# Nanobody substitutions against a bacterial YdhG-like domain-containing protein

Target sequence: MEAFDDIHARLRAVMLDNAPGQVVGKDEAGDLVVRTAAVDPKTGQPGWFGTVTIKKSYVAYHLMPLYTDAALSESVSPALAKRRQGKTCFNFKAVDEALFGELALLTRRAAGL

Starting nanobody (both chains are numbered sequentially): QVQLQESGGGLVQAGGSLRLSCAASGNLSSFARTGWYRQAPGKEREFVASIYRDGFTVYADSVKGRFTISRDNAKNTVYLQMNSLKPEDTAVYYCAVRQILSPGGFGFYEYWGQGTQVTVSS

Predicted structure:
Amino acid sequence: MEAFDDIHARLRAVMLDNAPGQVVGKDEAGDLVVRTAAVDPKTGQPGWFGTVTIKKSYVAYHLMPLYTDAALSESVSPALAKRRQGKTCFNFKAVDEALFGELALLTRRAAGL
Amino acid sequence: QVQLQESGGGLVQAGGSLRLSCAASGNLSSFARTGWYRQAPGKEREFVASIYRDGFTVYADSVKGRFTISRDNAKNTVYLQMNSLKPEDTAVYYCAVRQILSPGGFGFYEYWGQGTQVTVSS
Repeated sequence: MEAFDDIHARLRAVMLDNAPGQVVGKDEAGDLVVRTAAVDPKTGQPGWFGTVTIKKSYVAYHLMPLYTDAALSESVSPALAKRRQGKTCFNFKAVDEALFGELALLTRRAAGL
Repeated sequence: QVQLQESGGGLVQAGGSLRLSCAASGNLSSFARTGWYRQAPGKEREFVASIYRDGFTVYADSVKGRFTISRDNAKNTVYLQMNSLKPEDTAVYYCAVRQILSPGGFGFYEYWGQGTQVTVSS
């Protein structure tokens, strides 16, 4: 949908602008994948940092550090938590400047900025 | 390698206060976050408080308003001021840091102290 393209473009910018040290693994229409610069010693491959993907009924913003960082997870506001699905994902059907600003800060902290 | 040394634990009566210190061998300003965790016997380790590189602090709900995390980058030391202590705060307290590989992932390297016992008697 045209609205989801705009949401995706905005969230793609949030991810890329706030994780400058990470590595873009995929950047296609409606599908951004960002990997860690660090290599996971168990797999020999870069880890997963986050994704921004257009789904059928929303745009999904995934931030993998939320899976292992309890402090980061605890910092998610009640308003942003309403968009949360599982541990690492936030789903959006509309642009929300305040929540996207919060995601920017969350992403910077996840990246160690 | 980063080494962490906790101090300041001990026995204290309910309502009392303790201040924990965590001295780091590395430069604290180079870590993504420094935090305190605790583990009571028979329970999983749980998050207590963290301070991020940008100075933002996060607390577990169970300690909000009673505990304060702070750091002194010049001394490479992080503190946990614990006020209004309760028997349920009894645990081994661990300091931990998440190191960012340059300009790296979300901290595949975490370094942990050996822990300091805090016992709160009623």

All structures here are computed, and every effect on binding comes from a calculated interface score rather than an experiment.

## Round 1: Gly104 to Ser

Q: What does a small polar side chain in the binder's CDR3 do?

A: Predicted binding is stronger, and this variant becomes the incumbent. Gly104 grazes target Gly21, whereas Ser104 grazes target Ala38 in a shifted pose. Such faint contacts do not explain the gain.

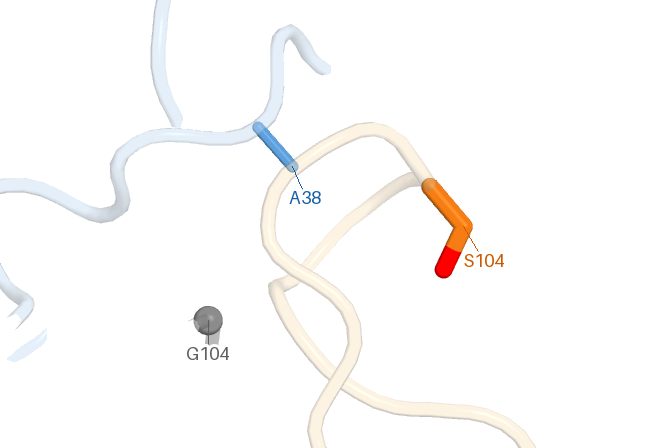
Gly104 to Ser near target Ala38, with the old binder overlaid on the new pose (old side chains gray, new orange, target blue). Dashes in these pictures mark polar contacts in a single prediction; the text follows the consensus of the predictions, so the two can differ.

## Round 2: Ser50 to Glu, Tyr52 to Asp, Val58 to Ile, Phe108 to Asn

Q: How do three CDR2 substitutions and one in CDR3 fare?

A: The variant scores far below the incumbent and has no reliable pose. Binder Tyr52 normally hydrogen-bonds to target Asp69 and the Leu72 backbone while packing against Ala71, Leu72 and Arg109. Losing that ring and adding acids near Asp69 may both hurt.

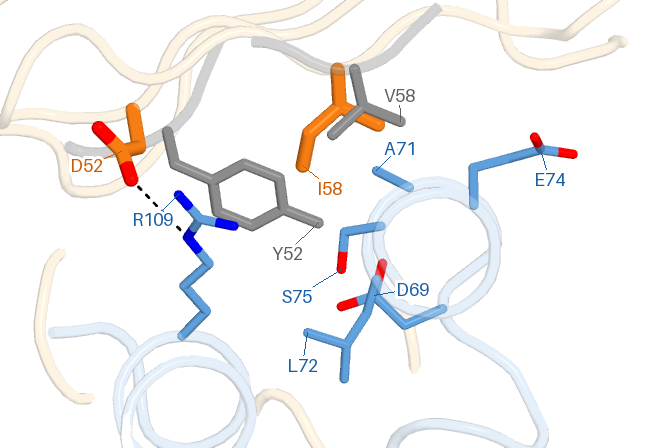
Val58 to Ile and Tyr52 to Asp, with target Asp69, Ala71, Leu72, Glu74, Ser75 and Arg109.

## Round 3: Arg33 to Pro, Tyr52 to Asn, Ile100 to Leu, Ser102 to Asp

Q: What follows from changing all three CDRs?

A: A large predicted loss follows, with placement uncertain. Target Asp69 loses both its salt-bridge partner, binder Arg33, and its hydrogen-bond partner Tyr52. That is a plausible cause, though neither change is isolated.

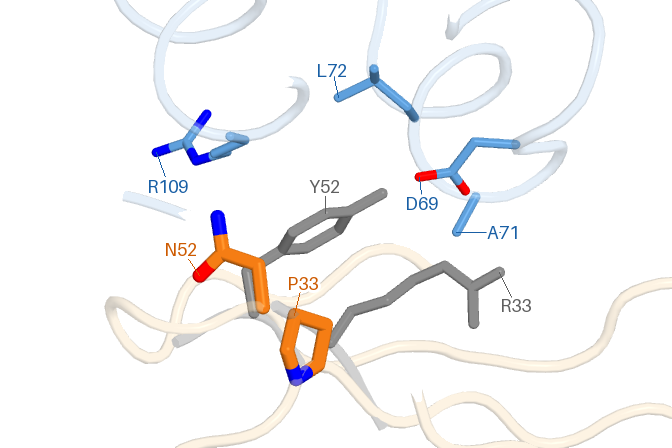
Tyr52 to Asn and Arg33 to Pro, overlaid on the earlier pose, with target Asp69, Ala71, Leu72 and Arg109.

## Round 4: Phe56 to Asp, Val58 to Met, Tyr59 to Asn, Gly105 to Ser

Q: How does this mostly CDR2 set compare?

A: It is far inferior by the score and finds no dependable pose. In the incumbent, binder Phe56 rests against target Ser75 and Arg109, and Val58 against Glu74 and Ser75. Aspartate could pair with Arg109 in principle, but may not replace the ring's packing.

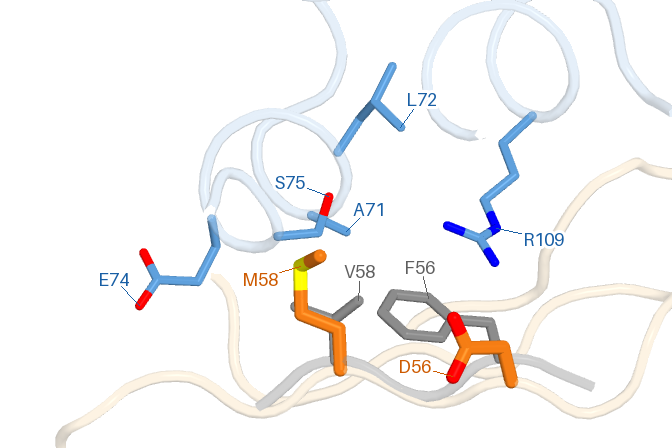
Val58 to Met and Phe56 to Asp, overlaid on the earlier pose, with target Ala71, Leu72, Glu74, Ser75 and Arg109.

## Round 5: Asp54 to Ser, Tyr59 to Phe, Ser104 to Val, Phe106 to Trp

Q: What happens with two substitutions each in CDR2 and CDR3?

A: The modelled interaction gets much weaker, and docking is unresolved. Serine cannot reproduce binder Asp54's salt bridge to target Arg109. Tryptophan also adds bulk where binder Phe106 meets target Asp40, so the cause is ambiguous.

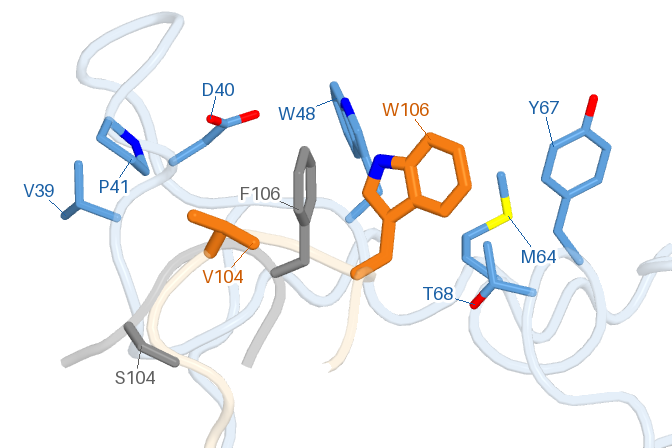
Phe106 to Trp and Ser104 to Val, with target residues including Val39, Asp40 and Pro41.

## Round 6: Val58 to Ala

Q: What does trimming this CDR2 side chain do?

A: Predicted binding is weaker, with no trustworthy pose. Binder Val58 lies against target Glu74 and Ser75, and alanine may fill that space less well among these neighbours.

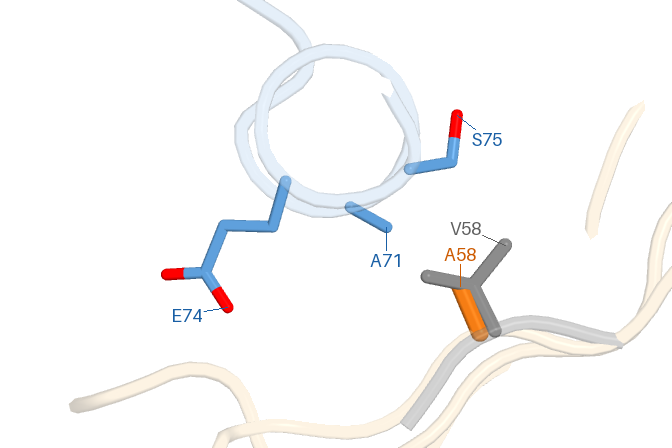
Val58 to Ala, with target Ala71, Glu74 and Ser75.

## Round 7: Ser50 to Glu, Tyr52 to Ile, Pro103 to Ser, Gly105 to Ser

Q: How do these CDR2 changes fare alongside two CDR3 serines?

A: They score far below the incumbent, leaving the pose in doubt. The other replaced residues only brush the target, so suspicion falls on losing binder Tyr52's ring. However, Glu50 also puts a charge where serine sits beside nonpolar target Ala71.

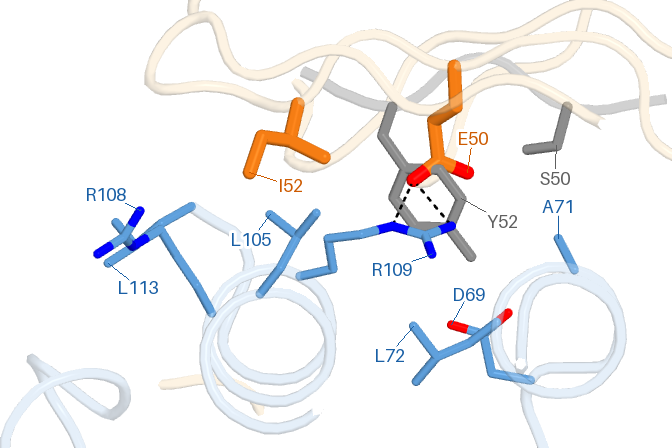
Tyr52 to Ile and Ser50 to Glu, with target residues including Asp69, Ala71, Leu72 and Arg109.

## Round 8: Asp54 to Tyr, Val58 to Leu, Tyr59 to Val, Gly107 to Met

Q: What comes of this largely hydrophobic set?

A: The predicted loss is large, and no convincing complex forms. Binder Asp54's charge pairing with target Arg109 is again removed, a possible contributor among four changes.

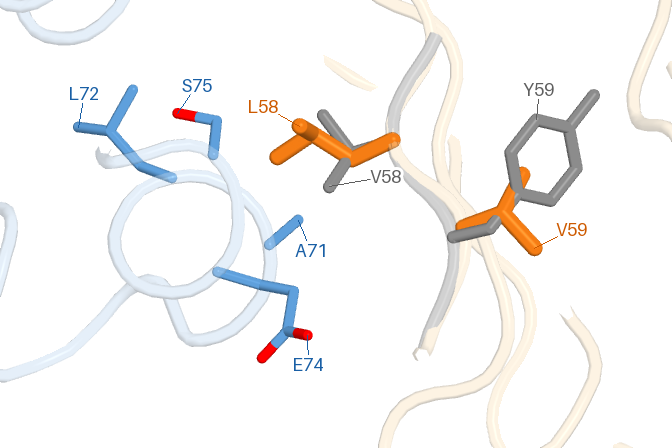
Val58 to Leu and Tyr59 to Val, overlaid on the earlier pose, with target Ala71, Leu72, Glu74 and Ser75.

## Round 9: Phe56 to Val

Q: How does a smaller hydrophobic residue serve at this CDR2 position?

A: Predicted binding is much weaker, and the binder cannot be placed reliably. Valine probably cannot span target Ser75 and Arg109 as the ring does, and it offers no side-chain hydrogen bond in exchange.

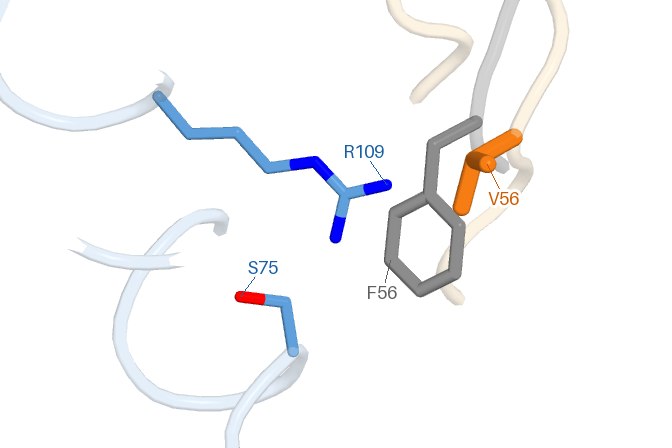
Phe56 to Val, with target Ser75 and Arg109.

## Round 10: Tyr52 to Phe, Phe56 to Thr, Val58 to Ala, Phe106 to Tyr

Q: What results from three CDR2 changes and an added CDR3 hydroxyl?

A: The variant is far superior by the score and becomes the incumbent, carrying all four substitutions forward. The pose shifts. Binder Phe52 gives up tyrosine's hydrogen bonds but still packs against target Ala71, Leu72 and Arg109, and now Ser75 too. Binder Thr56, similar in size to valine but polar, both touches and hydrogen-bonds to Arg109. Ala58 keeps contact with target Glu74 and Ser75, while Tyr106 leaves target Asp40 and only skims Ala38.

Elsewhere, binder Ala32 meets target Gly112, framework Phe47 reaches target Ala70, and framework Lys64 forms a salt bridge with target Glu74. Binder Arg33 loses its packing against Asp69 but keeps the salt bridge, and binder Arg98 loses its hydrogen bonds to target Thr68.

No single substitution can take the credit. Ala58 alone scores lower, so its effect may depend on its neighbours and the pose.

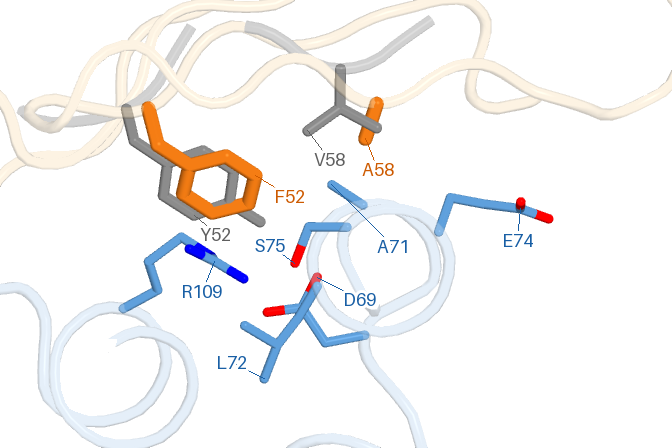
Tyr52 to Phe and Val58 to Ala, with target Asp69, Ala71, Leu72, Glu74, Ser75 and Arg109.

## Round 11: Asp54 to His

Q: What does histidine do at this CDR2 position?

A: The modelled interaction gets much weaker. Binder Asp54 packs and forms a salt bridge with target Arg109, whereas His54 merely grazes target Leu113 in an altered pose. This single substitution suggests that the negative charge matters.

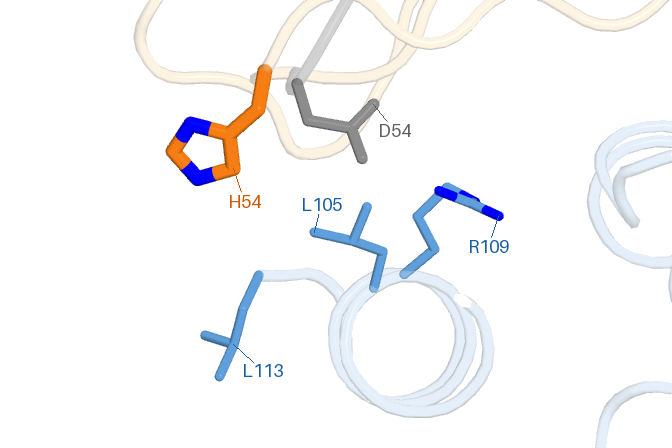
Asp54 to His, with target Leu105, Arg109 and Leu113.

## Round 12: Phe52 to Glu, Thr56 to Gly, Ser104 to Gly, Tyr106 to Trp

Q: How do an acid, two glycines and a larger ring compare?

A: They are far inferior by the score, with no settled pose. Removing binder Phe52's ring and Thr56's hydrogen bond probably undermines the packing around target Leu72 and Arg109.

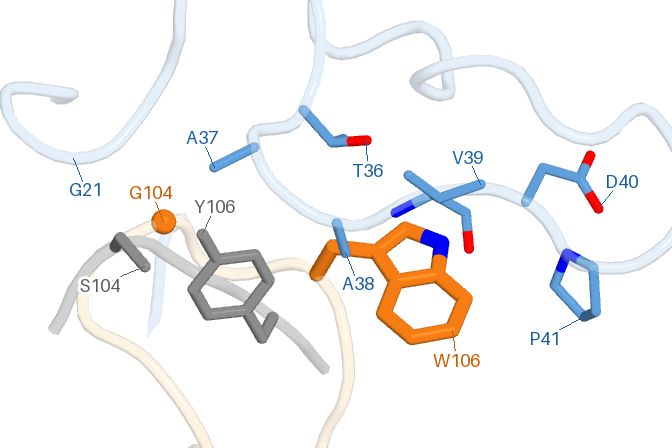
Tyr106 to Trp and Ser104 to Gly, overlaid on the earlier pose, with target Gly21 and Thr36 through Pro41.

## Round 13: Arg33 to Ile

Q: What happens when this CDR1 residue turns nonpolar?

A: Predicted binding is much weaker. Binder Arg33's salt bridge to target Asp69 gives way to faint contact with Asp69 and Ala71. The pose moves, and binder Ile100 loses its packing against target Gly112. The charge pair seems to help position the whole binder.

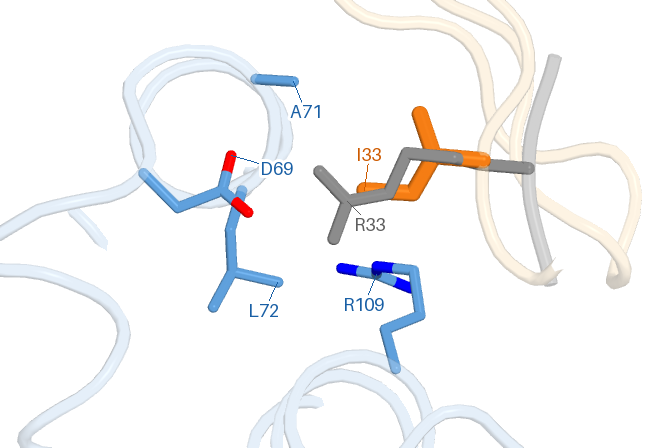
Arg33 to Ile, with target Asp69, Ala71, Leu72 and Arg109.

## Round 14: Ser104 to Arg

Q: What does a long, positive side chain do in CDR3?

A: The score is essentially unchanged, so the incumbent stays. Binder Ser104 brushes target Ala37 and Ala38. Arginine just as lightly brushes Gly21, Gln22 and Ala37, finding no acidic partner.

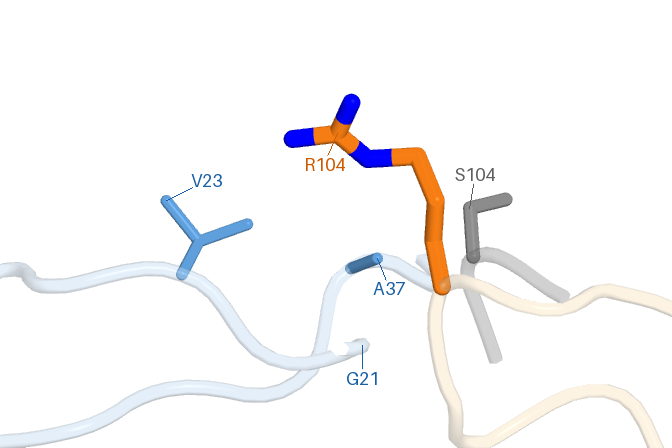
Ser104 to Arg, with target Gly21, Val23 and Ala37.

## Round 15: Ser104 to Met

Q: And a long, nonpolar one?

A: Predicted binding is about the same, and serine remains. Binder Met104 packs against target Pro20 and Gly21 and makes a backbone-to-backbone hydrogen bond with Gly21. These added contacts bring no clear benefit.

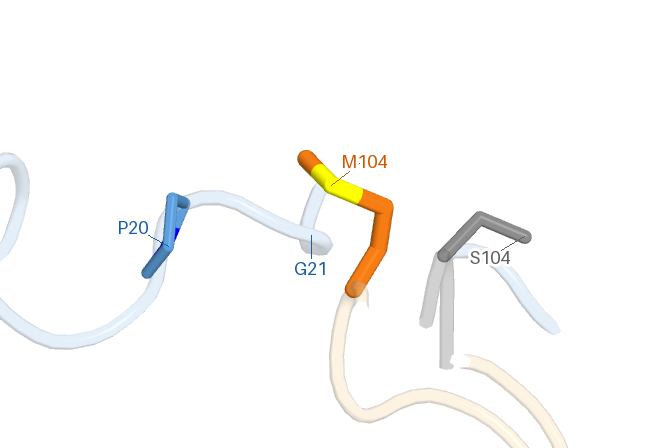
Ser104 to Met beside target Pro20 and Gly21, with the old binder overlaid on the new pose.

## Round 16: Tyr106 to Phe

Q: What does removing this CDR3 hydroxyl do?

A: The variant scores level with the incumbent, which keeps tyrosine. Binder Phe106 lies along target Ala38, Val39, Asp40 and Pro41, far more contact than tyrosine makes. The tie suggests that round 10's gain comes mainly from its CDR2 substitutions.

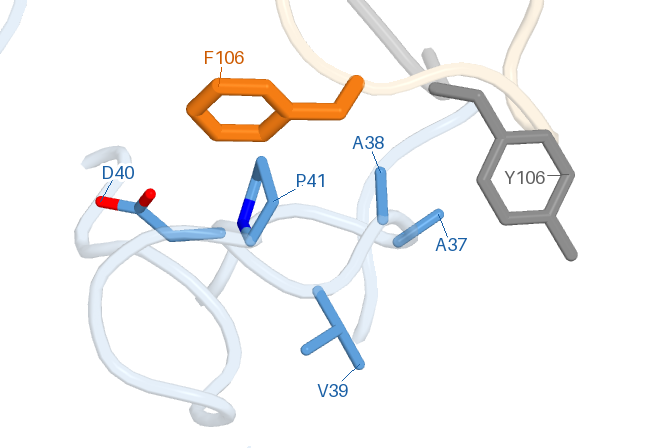
Tyr106 to Phe, with target Ala37 through Pro41.

## Round 17: Thr56 to Leu, Ile100 to Leu, Gly105 to Ala, Gly107 to Val

Q: How do four aliphatic replacements in CDR2 and CDR3 fare?

A: They bring a predicted loss. Binder Leu56 touches target Arg109 without threonine's hydrogen bond, and binder Asp54 stops packing against Arg109. Leu100 only grazes target Gly112, where isoleucine fits closely. Binder Tyr106 gains contact with target Phe49, apparently too little to compensate.

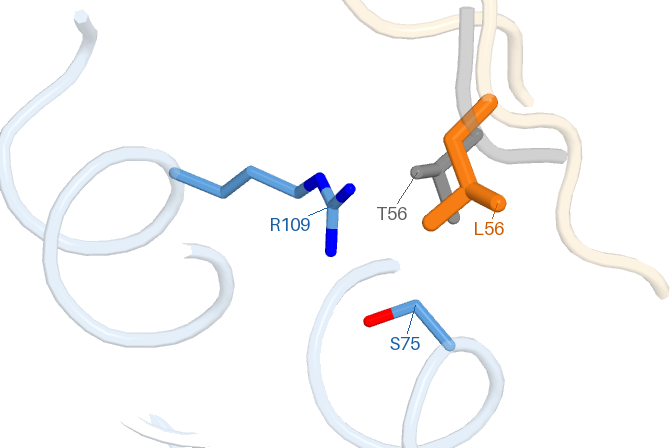
Thr56 to Leu, with target Ser75 and Arg109.

## Round 18: Ser50 to Trp, Asp54 to Trp, Ala58 to Val, Ser104 to Leu

Q: What comes of enlarging three CDR2 residues and one in CDR3?

A: The modelled interaction gets much weaker, with no credible pose. Binder Trp54 cannot form the salt bridge to target Arg109, and Trp50 may crowd target Ala71, though their effects are not separated.

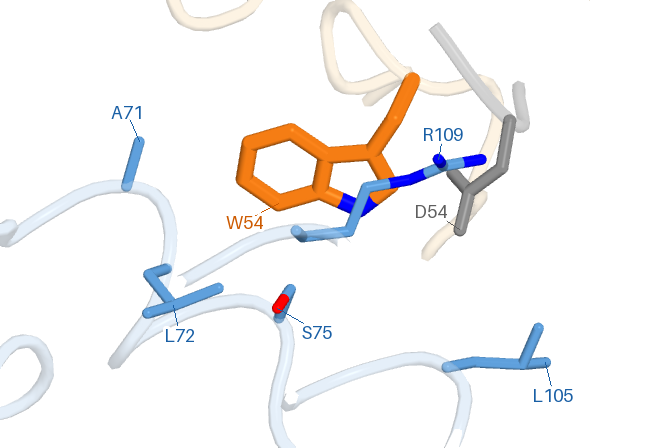
Asp54 to Trp, with target Ala71, Leu72, Ser75, Leu105 and Arg109.

## The best design

Round 10's variant is the overall best, scoring far above the start with a confidently predicted interface. It carries Tyr52 to Phe, Phe56 to Thr, Val58 to Ala, Gly104 to Ser and Phe106 to Tyr.

Final sequence: QVQLQESGGGLVQAGGSLRLSCAASGNLSSFARTGWYRQAPGKEREFVASIFRDGTTAYADSVKGRFTISRDNAKNTVYLQMNSLKPEDTAVYYCAVRQILSPSGYGFYEYWGQGTQVTVSS

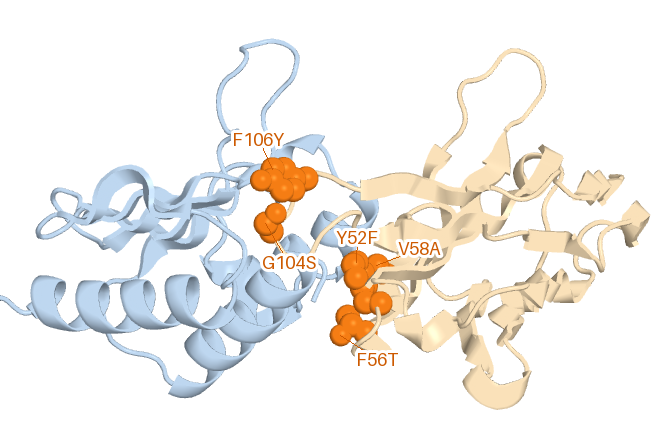
The final complex, with the target pale blue, the binder pale orange and changed side chains as orange spheres.

## What this target wants

The predictions favor complementary charges around an aromatic contact. Target Asp69 pairs with binder Arg33 and Arg98, target Arg109 with binder Asp54, and target Glu74 with binder Lys64. Single substitutions support keeping the positive charge at 33 and the negative charge at 54.

Against the target helices bearing Ala71, Leu72, Ser75 and Arg109, the favored combination is binder Phe52, a small hydrogen-bonding Thr56 and a compact Ala58, with Phe47 alongside. Binder Ala32, Arg53 and Ile100 contact the target loop at Gly112. Binder positions 104 and 106 are more permissive, and extra loop contacts there bring no clear predicted gain.

The predictions disfavor removing the charge at 33 or 54, and shrinking Phe56 or Val58 to a smaller nonpolar residue in isolation. Every variant lacking a ring at 52 or placing a larger residue at 50 also scores far lower, though always alongside other substitutions.